# Side-chain swaps in a minibinder against a CheX-like protein

The target is a chemotaxis phosphatase CheX-like domain-containing protein.

Target sequence: MPATENATPQNEIVNRLDTAVSEVFEMMLERSCDPLDGDVTIVDGRIMARIQFTGAITGECILYASQATAEVTAEALLGAVSQPCDPMVDDAIGELCNMIAGGWKNKLEHPQASCLISVPAVTREGLIGLEGKFGTKFSRTYSFQGNVFGILLAF

Starting binder: MSYPERVLREFEETLEEAKKLGVPPEKIEELKGIGRRLARVVDDGYDSEDAMANFLFRLSIKAMEEANR

Computed backbone of the complex, before any changes:
């Protein structure tokens, strides 16, 4: 039975991630966000939000984006009080990552429902740290209003 | 009253104060919408109560800053 966590087809894990992303964008931003198929040119990861999973799953969820993409996404989340170069951009990206990680873990089987997520850690050091502490990685890219960001799940 | 409901109520009370201080009503209604959507996200298990509280607190500070411009 636990072998299904590592043997789960990549399609199912990625489809579950796509569903979580779509749901979060619809619920919180009232906007669509489209997954990108195939290999996408490297996403600039100036900003990275990192969430750790503990409990039934040990791993992480990383959302990475350029400053420009982060600002567009944060503007959608902050609404009428958003400002250029808003200091809450990091908070918004962290919250978005947190909601996506939460939505993804909730779609796992019931034993994984006891999985906890950390507070988000947001850094601006580029794509450093995307290489593996964990043996299994799933990566997807998404487009929001023509702006591309990436999500990496590792466990 | 649940913790998320208390958080949302306090957020909305701060927004009403910002409105009294001059923030346009349409901005206030948009911000209330954000708070209600986040509360629903938490109720559905997509976010934690603490993350919601921290985010809405920071957002309420921005609303009060708008009132002071």
């Amino acid at each position: 039975m636990p072998a299904t966590e590592n043997a789960t087809p990549q399609n199912e894990i990625v489809n579950r991630l796509d569903t979580a992303v779509s749901e979060v964008f619809e619920m919180m931003l009232e906007r669509s966000c489209d997954p990108l198929d195939g290999d996408v040119t490297i996403v600039d990861g100036r900003i990275m939000a990192r969430i750790q999973f503990t409990g039934a799953i040990t791993g992480e969820c990383i959302l990475y984006a350029s400053q420009a993409t982060a600002e567009v996404t944060a503007e959608a989340l902050l609404g009428a009080v958003s400002q250029p170069c808003d200091p809450m951009v990091d908070d918004a990206i962290g919250e978005l990552c947190n909601m996506i990680a939460g939505g993804w873990k909730n779609k796992l089987e019931h034993p994984q429902a006891s999985c906890l997520i950390s507070v988000p850690a947001v850094t601006r050091e580029g794509l450093i740290g995307l290489e593996g502490k964990f043996g299994t990685k799933f990566s997807r890219t998404y487009s929001f209003q023509g702006n591309v960001f990436g999500i990496l799940l590792a466990f | 009253m649940s913790y998320p409901e208390r958080v949302l109520r306090e957020f909305e009370e701060t927004l009403e104060e910002a409105k009294k201080l001059g923030v346009p009503p349409e901005k206030i209604e948009e911000l209330k919408g954000i708070g209600r959507r986040l509360a629903r996200v938490v109720d559905d298990g997509y976010d934690s109560e603490d993350a919601m509280a921290n985010f809405l607190f920071r957002l309420s500070i921005k609303a009060m800053e708008e009132a002071n411009r």

Every structure and binding effect here is a computed prediction; nothing has been measured.

## 1. Positions 51 and 62

Is A to R at position 51, with K to R at position 62, a gain, a loss or neutral? A predicted loss. Binder R51 gains a salt bridge to target E95, while R62 keeps the bridge to target D86 but loses the hydrogen bond and packing with V81. Either swap could be responsible.

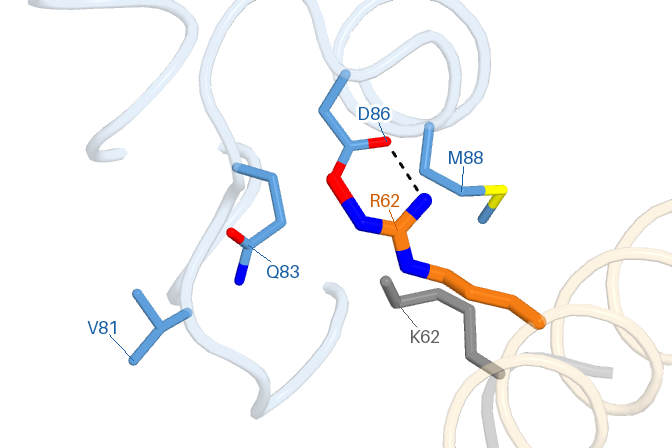
K to R at position 62, old side chain gray and new orange, with target V81, Q83, D86 and M88 in blue. Throughout, dashed lines are the polar contacts of just the one model drawn; some don't hold up in repeat predictions, and the text doesn't count them.

## 2. Positions 27 and 30

Does K to R at position 27, with E to Y at position 30, damage the interface? No, predicted binding benefits. On the binder's second helix, both positions give up contact with target A80. R27 now hydrogen-bonds to the target backbone at L78, and Y30 at A76 and L77, while packing against L78 and G79. Both swaps enter the incumbent, the best design so far.

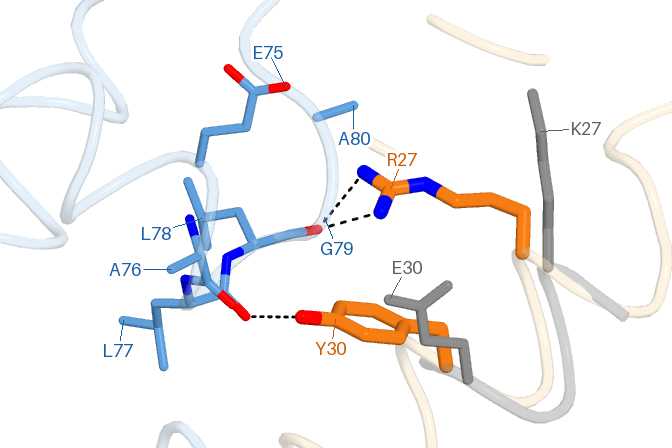
The swaps to R27 and Y30, beside target E75 through A80.

## 3. Positions 27 and 30

How does R to H at position 27, with Y to A at position 30, change binding? It erodes predicted binding. Both positions lose their hydrogen bonds to the target backbone: histidine settles against target V81, and the small alanine finds no lasting partner.

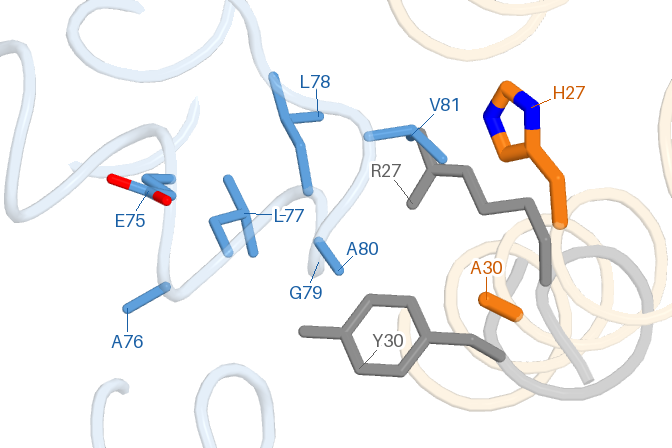
The swaps to H27 and A30, beside target E75 through V81.

## 4. Positions 30 and 37

Does binding survive Y to F at position 30 with R to L at position 37? No, it is predicted to weaken greatly. Phenylalanine lacks tyrosine's hydrogen-bonding hydroxyl, and leucine cannot replace arginine's salt bridge to target E30 or its backbone bonds to M27 and M28. The binder docks differently.

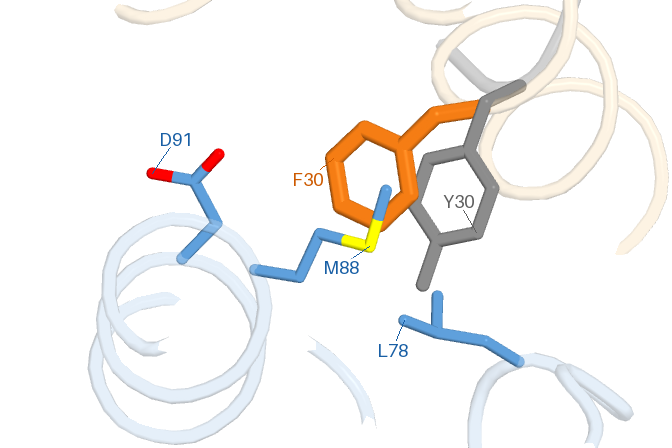
Y to F at position 30 near target L78, M88 and D91, with the old binder overlaid on the new pose.

## 5. Positions 38 and 58

If we introduce L to N at position 38 and R to Y at position 58, does binding go down? Yes, predicted binding drops sharply. Binder L38 had packed against target M28 and E95, and R58, on the third helix, had paired with target D91. Neither replacement holds a steady contact, and the binder shifts position.

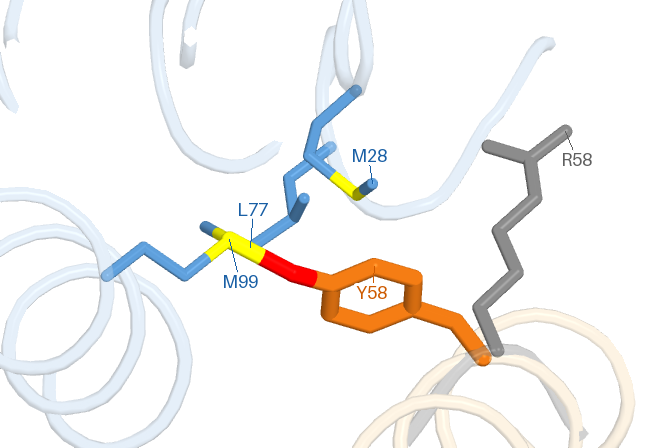
R to Y at position 58, with target M28, L77 and M99 and the old binder overlaid on the new pose.

## 6. Positions 38 and 58

After L to A at position 38 and R to L at position 58, does the binder hold more or less avidly? Less avidly, the prediction says. Alanine only grazes target M28, and leucine touches target D91 without a charge to pair with it. Both losses plausibly contribute.

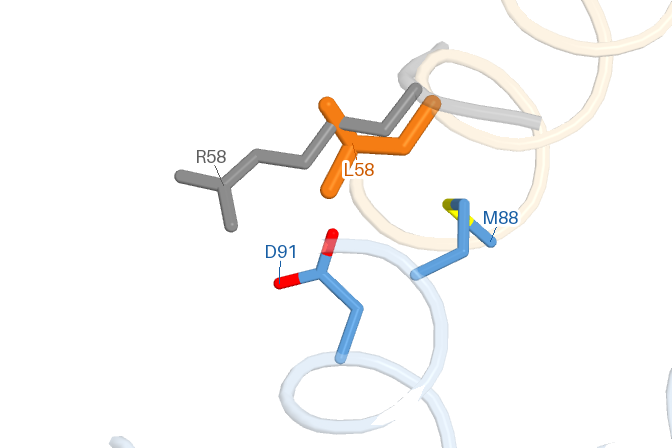
R to L at position 58, beside target M88 and D91.

## 7. Position 68

Where does N to E at position 68 fall: gain, loss or neutral? About neutral for predicted binding. Near the end of the binder's third helix, neither side chain steadily engages the target. The incumbent stays.

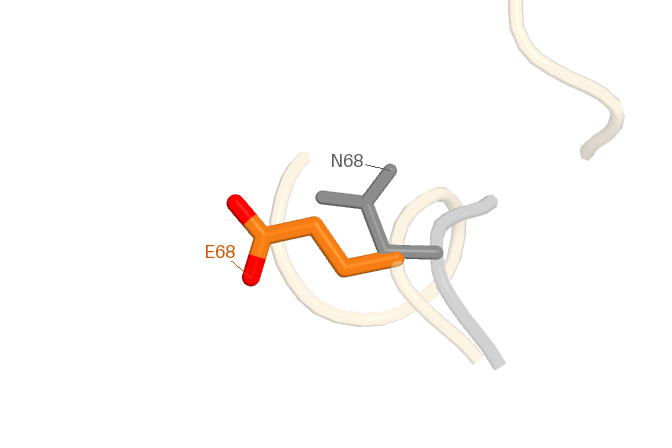
N to E at position 68, with no target residue near enough to draw.

## 8. Positions 45 and 62

Can you tell whether G to I at position 45, with K to M at position 62, damages the interface? Yes, predicted binding suffers badly. In the binder's loop, isoleucine adds packing on target G103, but neighboring Y46 loses its hydrogen bond to target E23 and its packing on M27. Methionine also forfeits lysine's polar links to target S82 and D86.

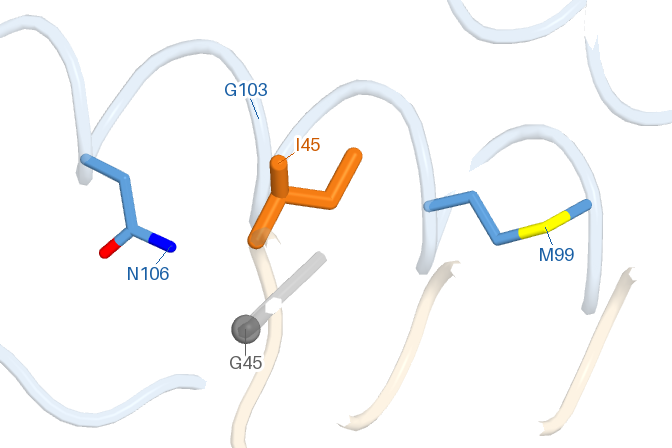
G to I at position 45, beside target M99, G103 and N106.

## 9. Positions 45 and 48

What does G to F at position 45, with S to N at position 48, do to binding? It lowers predicted binding, despite new contacts. Asparagine reaches target I117 through V119, and phenylalanine covers target E23, M27 and G103. Binder Y46 loses interactions with those last three, suggesting that bulk at position 45 competes with it.

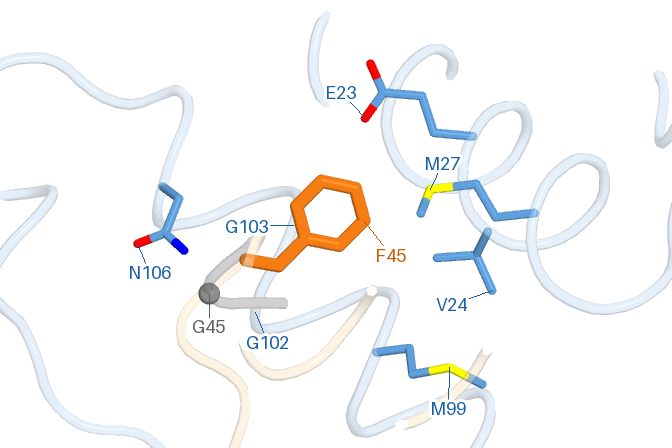
G to F at position 45, with target residues including E23, M27, G103 and N106.

## 10. Positions 52 and 69

Does binding stay intact through M to K at position 52 and R to H at position 69? No, it is predicted to weaken severely, and the binder cannot be placed reliably. Binder M52 had only brushed target E95, and R69 had no lasting partner, so the contacts do not explain this.

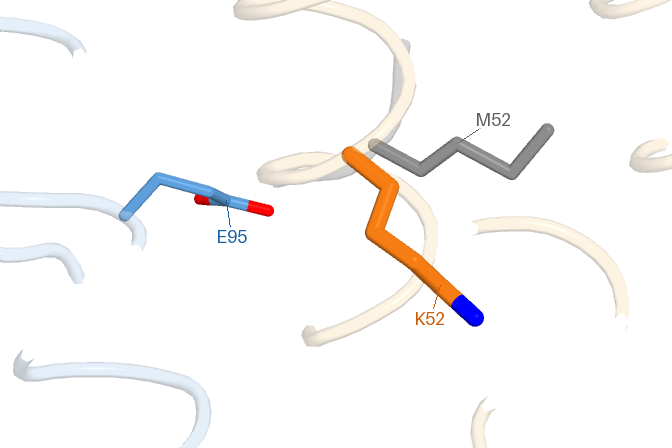
M to K at position 52 near target E95, with the variant overlaid on the earlier pose.

## 11. Positions 27 and 30

If we make R to L at position 27 and Y to L at position 30, does binding fall? Yes, modelled binding drops. The leucines lie near target A80 and G79, but their hydrocarbon side chains cannot renew the hydrogen bonds to the target backbone.

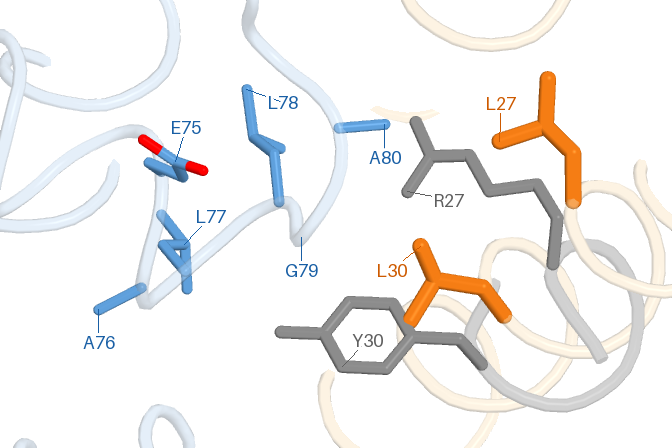
The swaps to L27 and L30, beside target E75 through A80.

## 12. Positions 38 and 58

After L to K at position 38 and R to Y at position 58, is binding tighter or looser? Far looser, by prediction. Lysine still touches target M28 and gains a salt bridge to E95. However, the bridge to target D91 disappears, and binder F55 loses its packing on target M88 and D91.

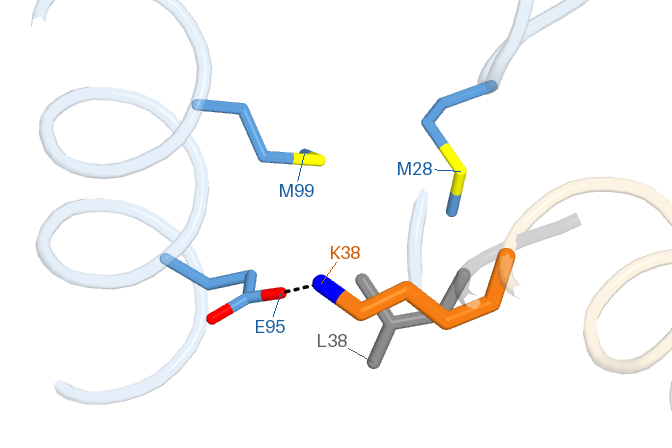
L to K at position 38, beside target M28, E95 and M99.

## 13. Position 27

Is R to L at position 27 alone a gain, a loss or neutral? Roughly neutral in the model. Leucine trades the hydrogen bond to target L78 for packing on G79, A80 and V81. This points to the loss of binder Y30 as the likelier problem in variant 11. The incumbent keeps R27.

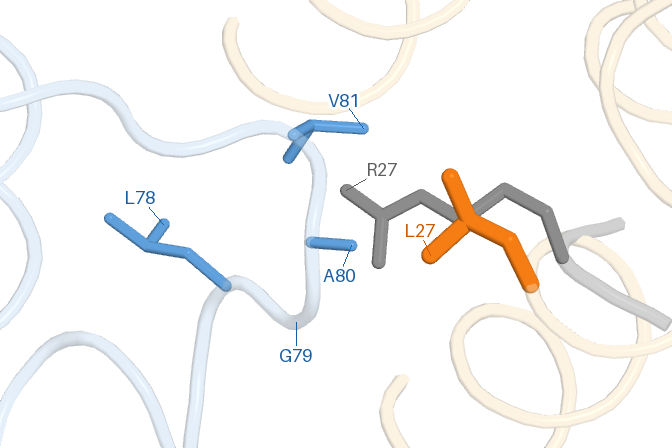
R to L at position 27, beside target L78 through V81.

## 14. Position 47

Would D to L at position 47 harm the interface? No, binding is predicted to benefit. This binder loop aspartate had hydrogen-bonded to target N98, but put a negative charge near target E95. Leucine packs against E95, N98 and M99, and relief from repulsion probably helps outweigh the lost bond. The swap joins the incumbent.

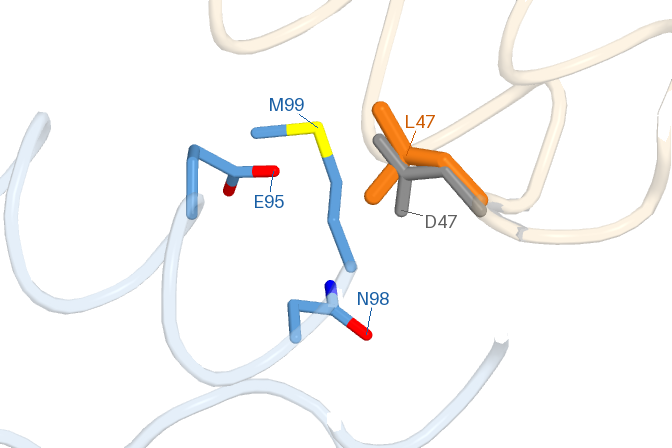
D to L at position 47, beside target E95, N98 and M99.

## 15. Positions 30 and 41

How does Y to I at position 30, with V to K at position 41, affect binding? It erodes predicted binding severely, leaving no trustworthy docking arrangement. Isoleucine lacks tyrosine's hydroxyl, and lysine brings charge where valine had nestled among target M27, M28 and M99. Either could be costly.

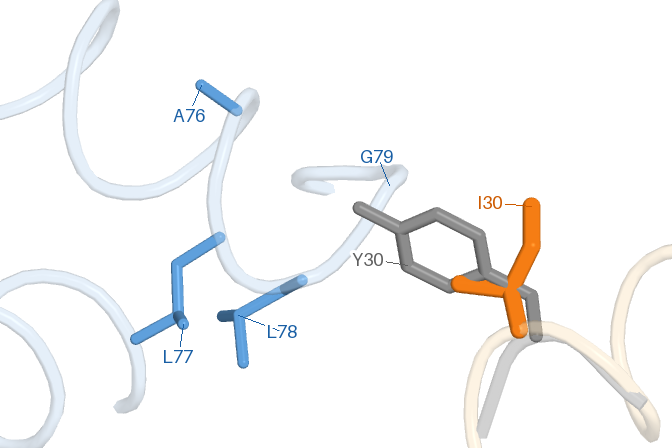
Y to I at position 30 near target A76 through G79, with the variant overlaid on the earlier pose.

## 16. Positions 44 and 69

Does binding survive D to I at position 44 with R to Q at position 69? Yes, and it is predicted to improve. Binder I44 keeps the backbone hydrogen bond to target N106 and adds nonpolar packing on M27. Position 69 still has no steady contact, so isoleucine is the likelier contributor, though no variant isolates it. Both swaps carry forward.

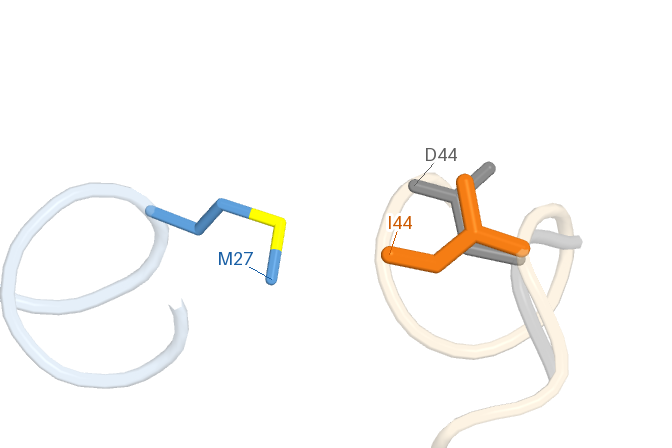
D to I at position 44, beside target M27.

## 17. Position 62

So if we introduce K to F at position 62, does binding go down? No, predicted binding holds about steady. Phenylalanine keeps the packing on target M88 while losing the links to S82 and D86, which suggests those links are dispensable here. The incumbent keeps K62.

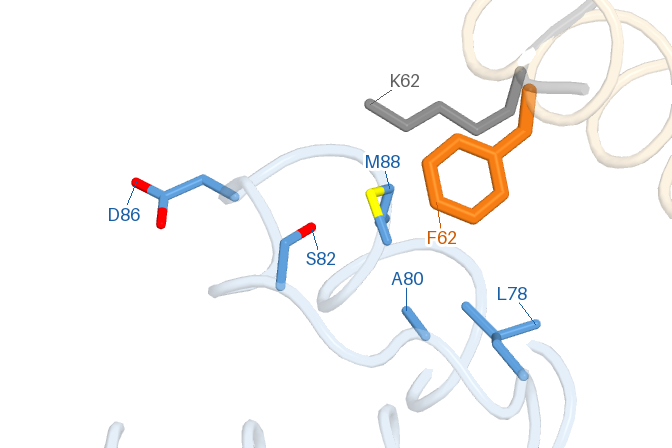
K to F at position 62, beside target L78, A80, S82, D86 and M88.

## What the predictions favor

The best design overall is variant 16, carrying R27, Y30, I44, L47 and Q69. It is predicted to bind far better than the start, with a confidently modelled interface.

Final binder: MSYPERVLREFEETLEEAKKLGVPPERIEYLKGIGRRLARVVDIGYLSEDAMANFLFRLSIKAMEEANQ

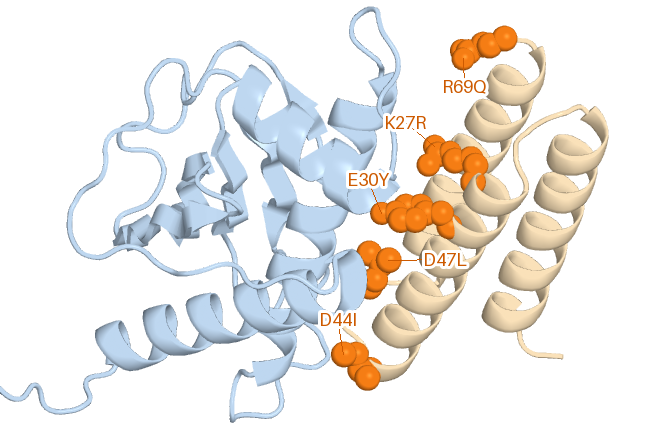
The final complex, target pale blue and binder pale orange, with side chains that differ from the start as orange spheres.

On the binder's second helix, the predictions favor tyrosine at position 30, bonding to the target backbone at A76 and L77, and arginine at 37, pairing with target E30. Nonpolar side chains at 38, 41 and 44 suit the target's methionine patch of M27, M28 and M99.

In the binder's loop, they favor glycine at 45, tyrosine at 46 reaching target E23 and K107, and leucine at 47. On the third helix, binder F55 packs against target M88, D91 and E95, and binder R58 pairs with D91. Position 27 tolerates leucine, 62 phenylalanine and 68 glutamate.

The predictions argue against aspartate beside target E95. Paired swaps also caution, less directly, against replacing binder Y30, R37 or R58, adding bulk at 45, shrinking L38, or placing lysine at 38, 41 or 52.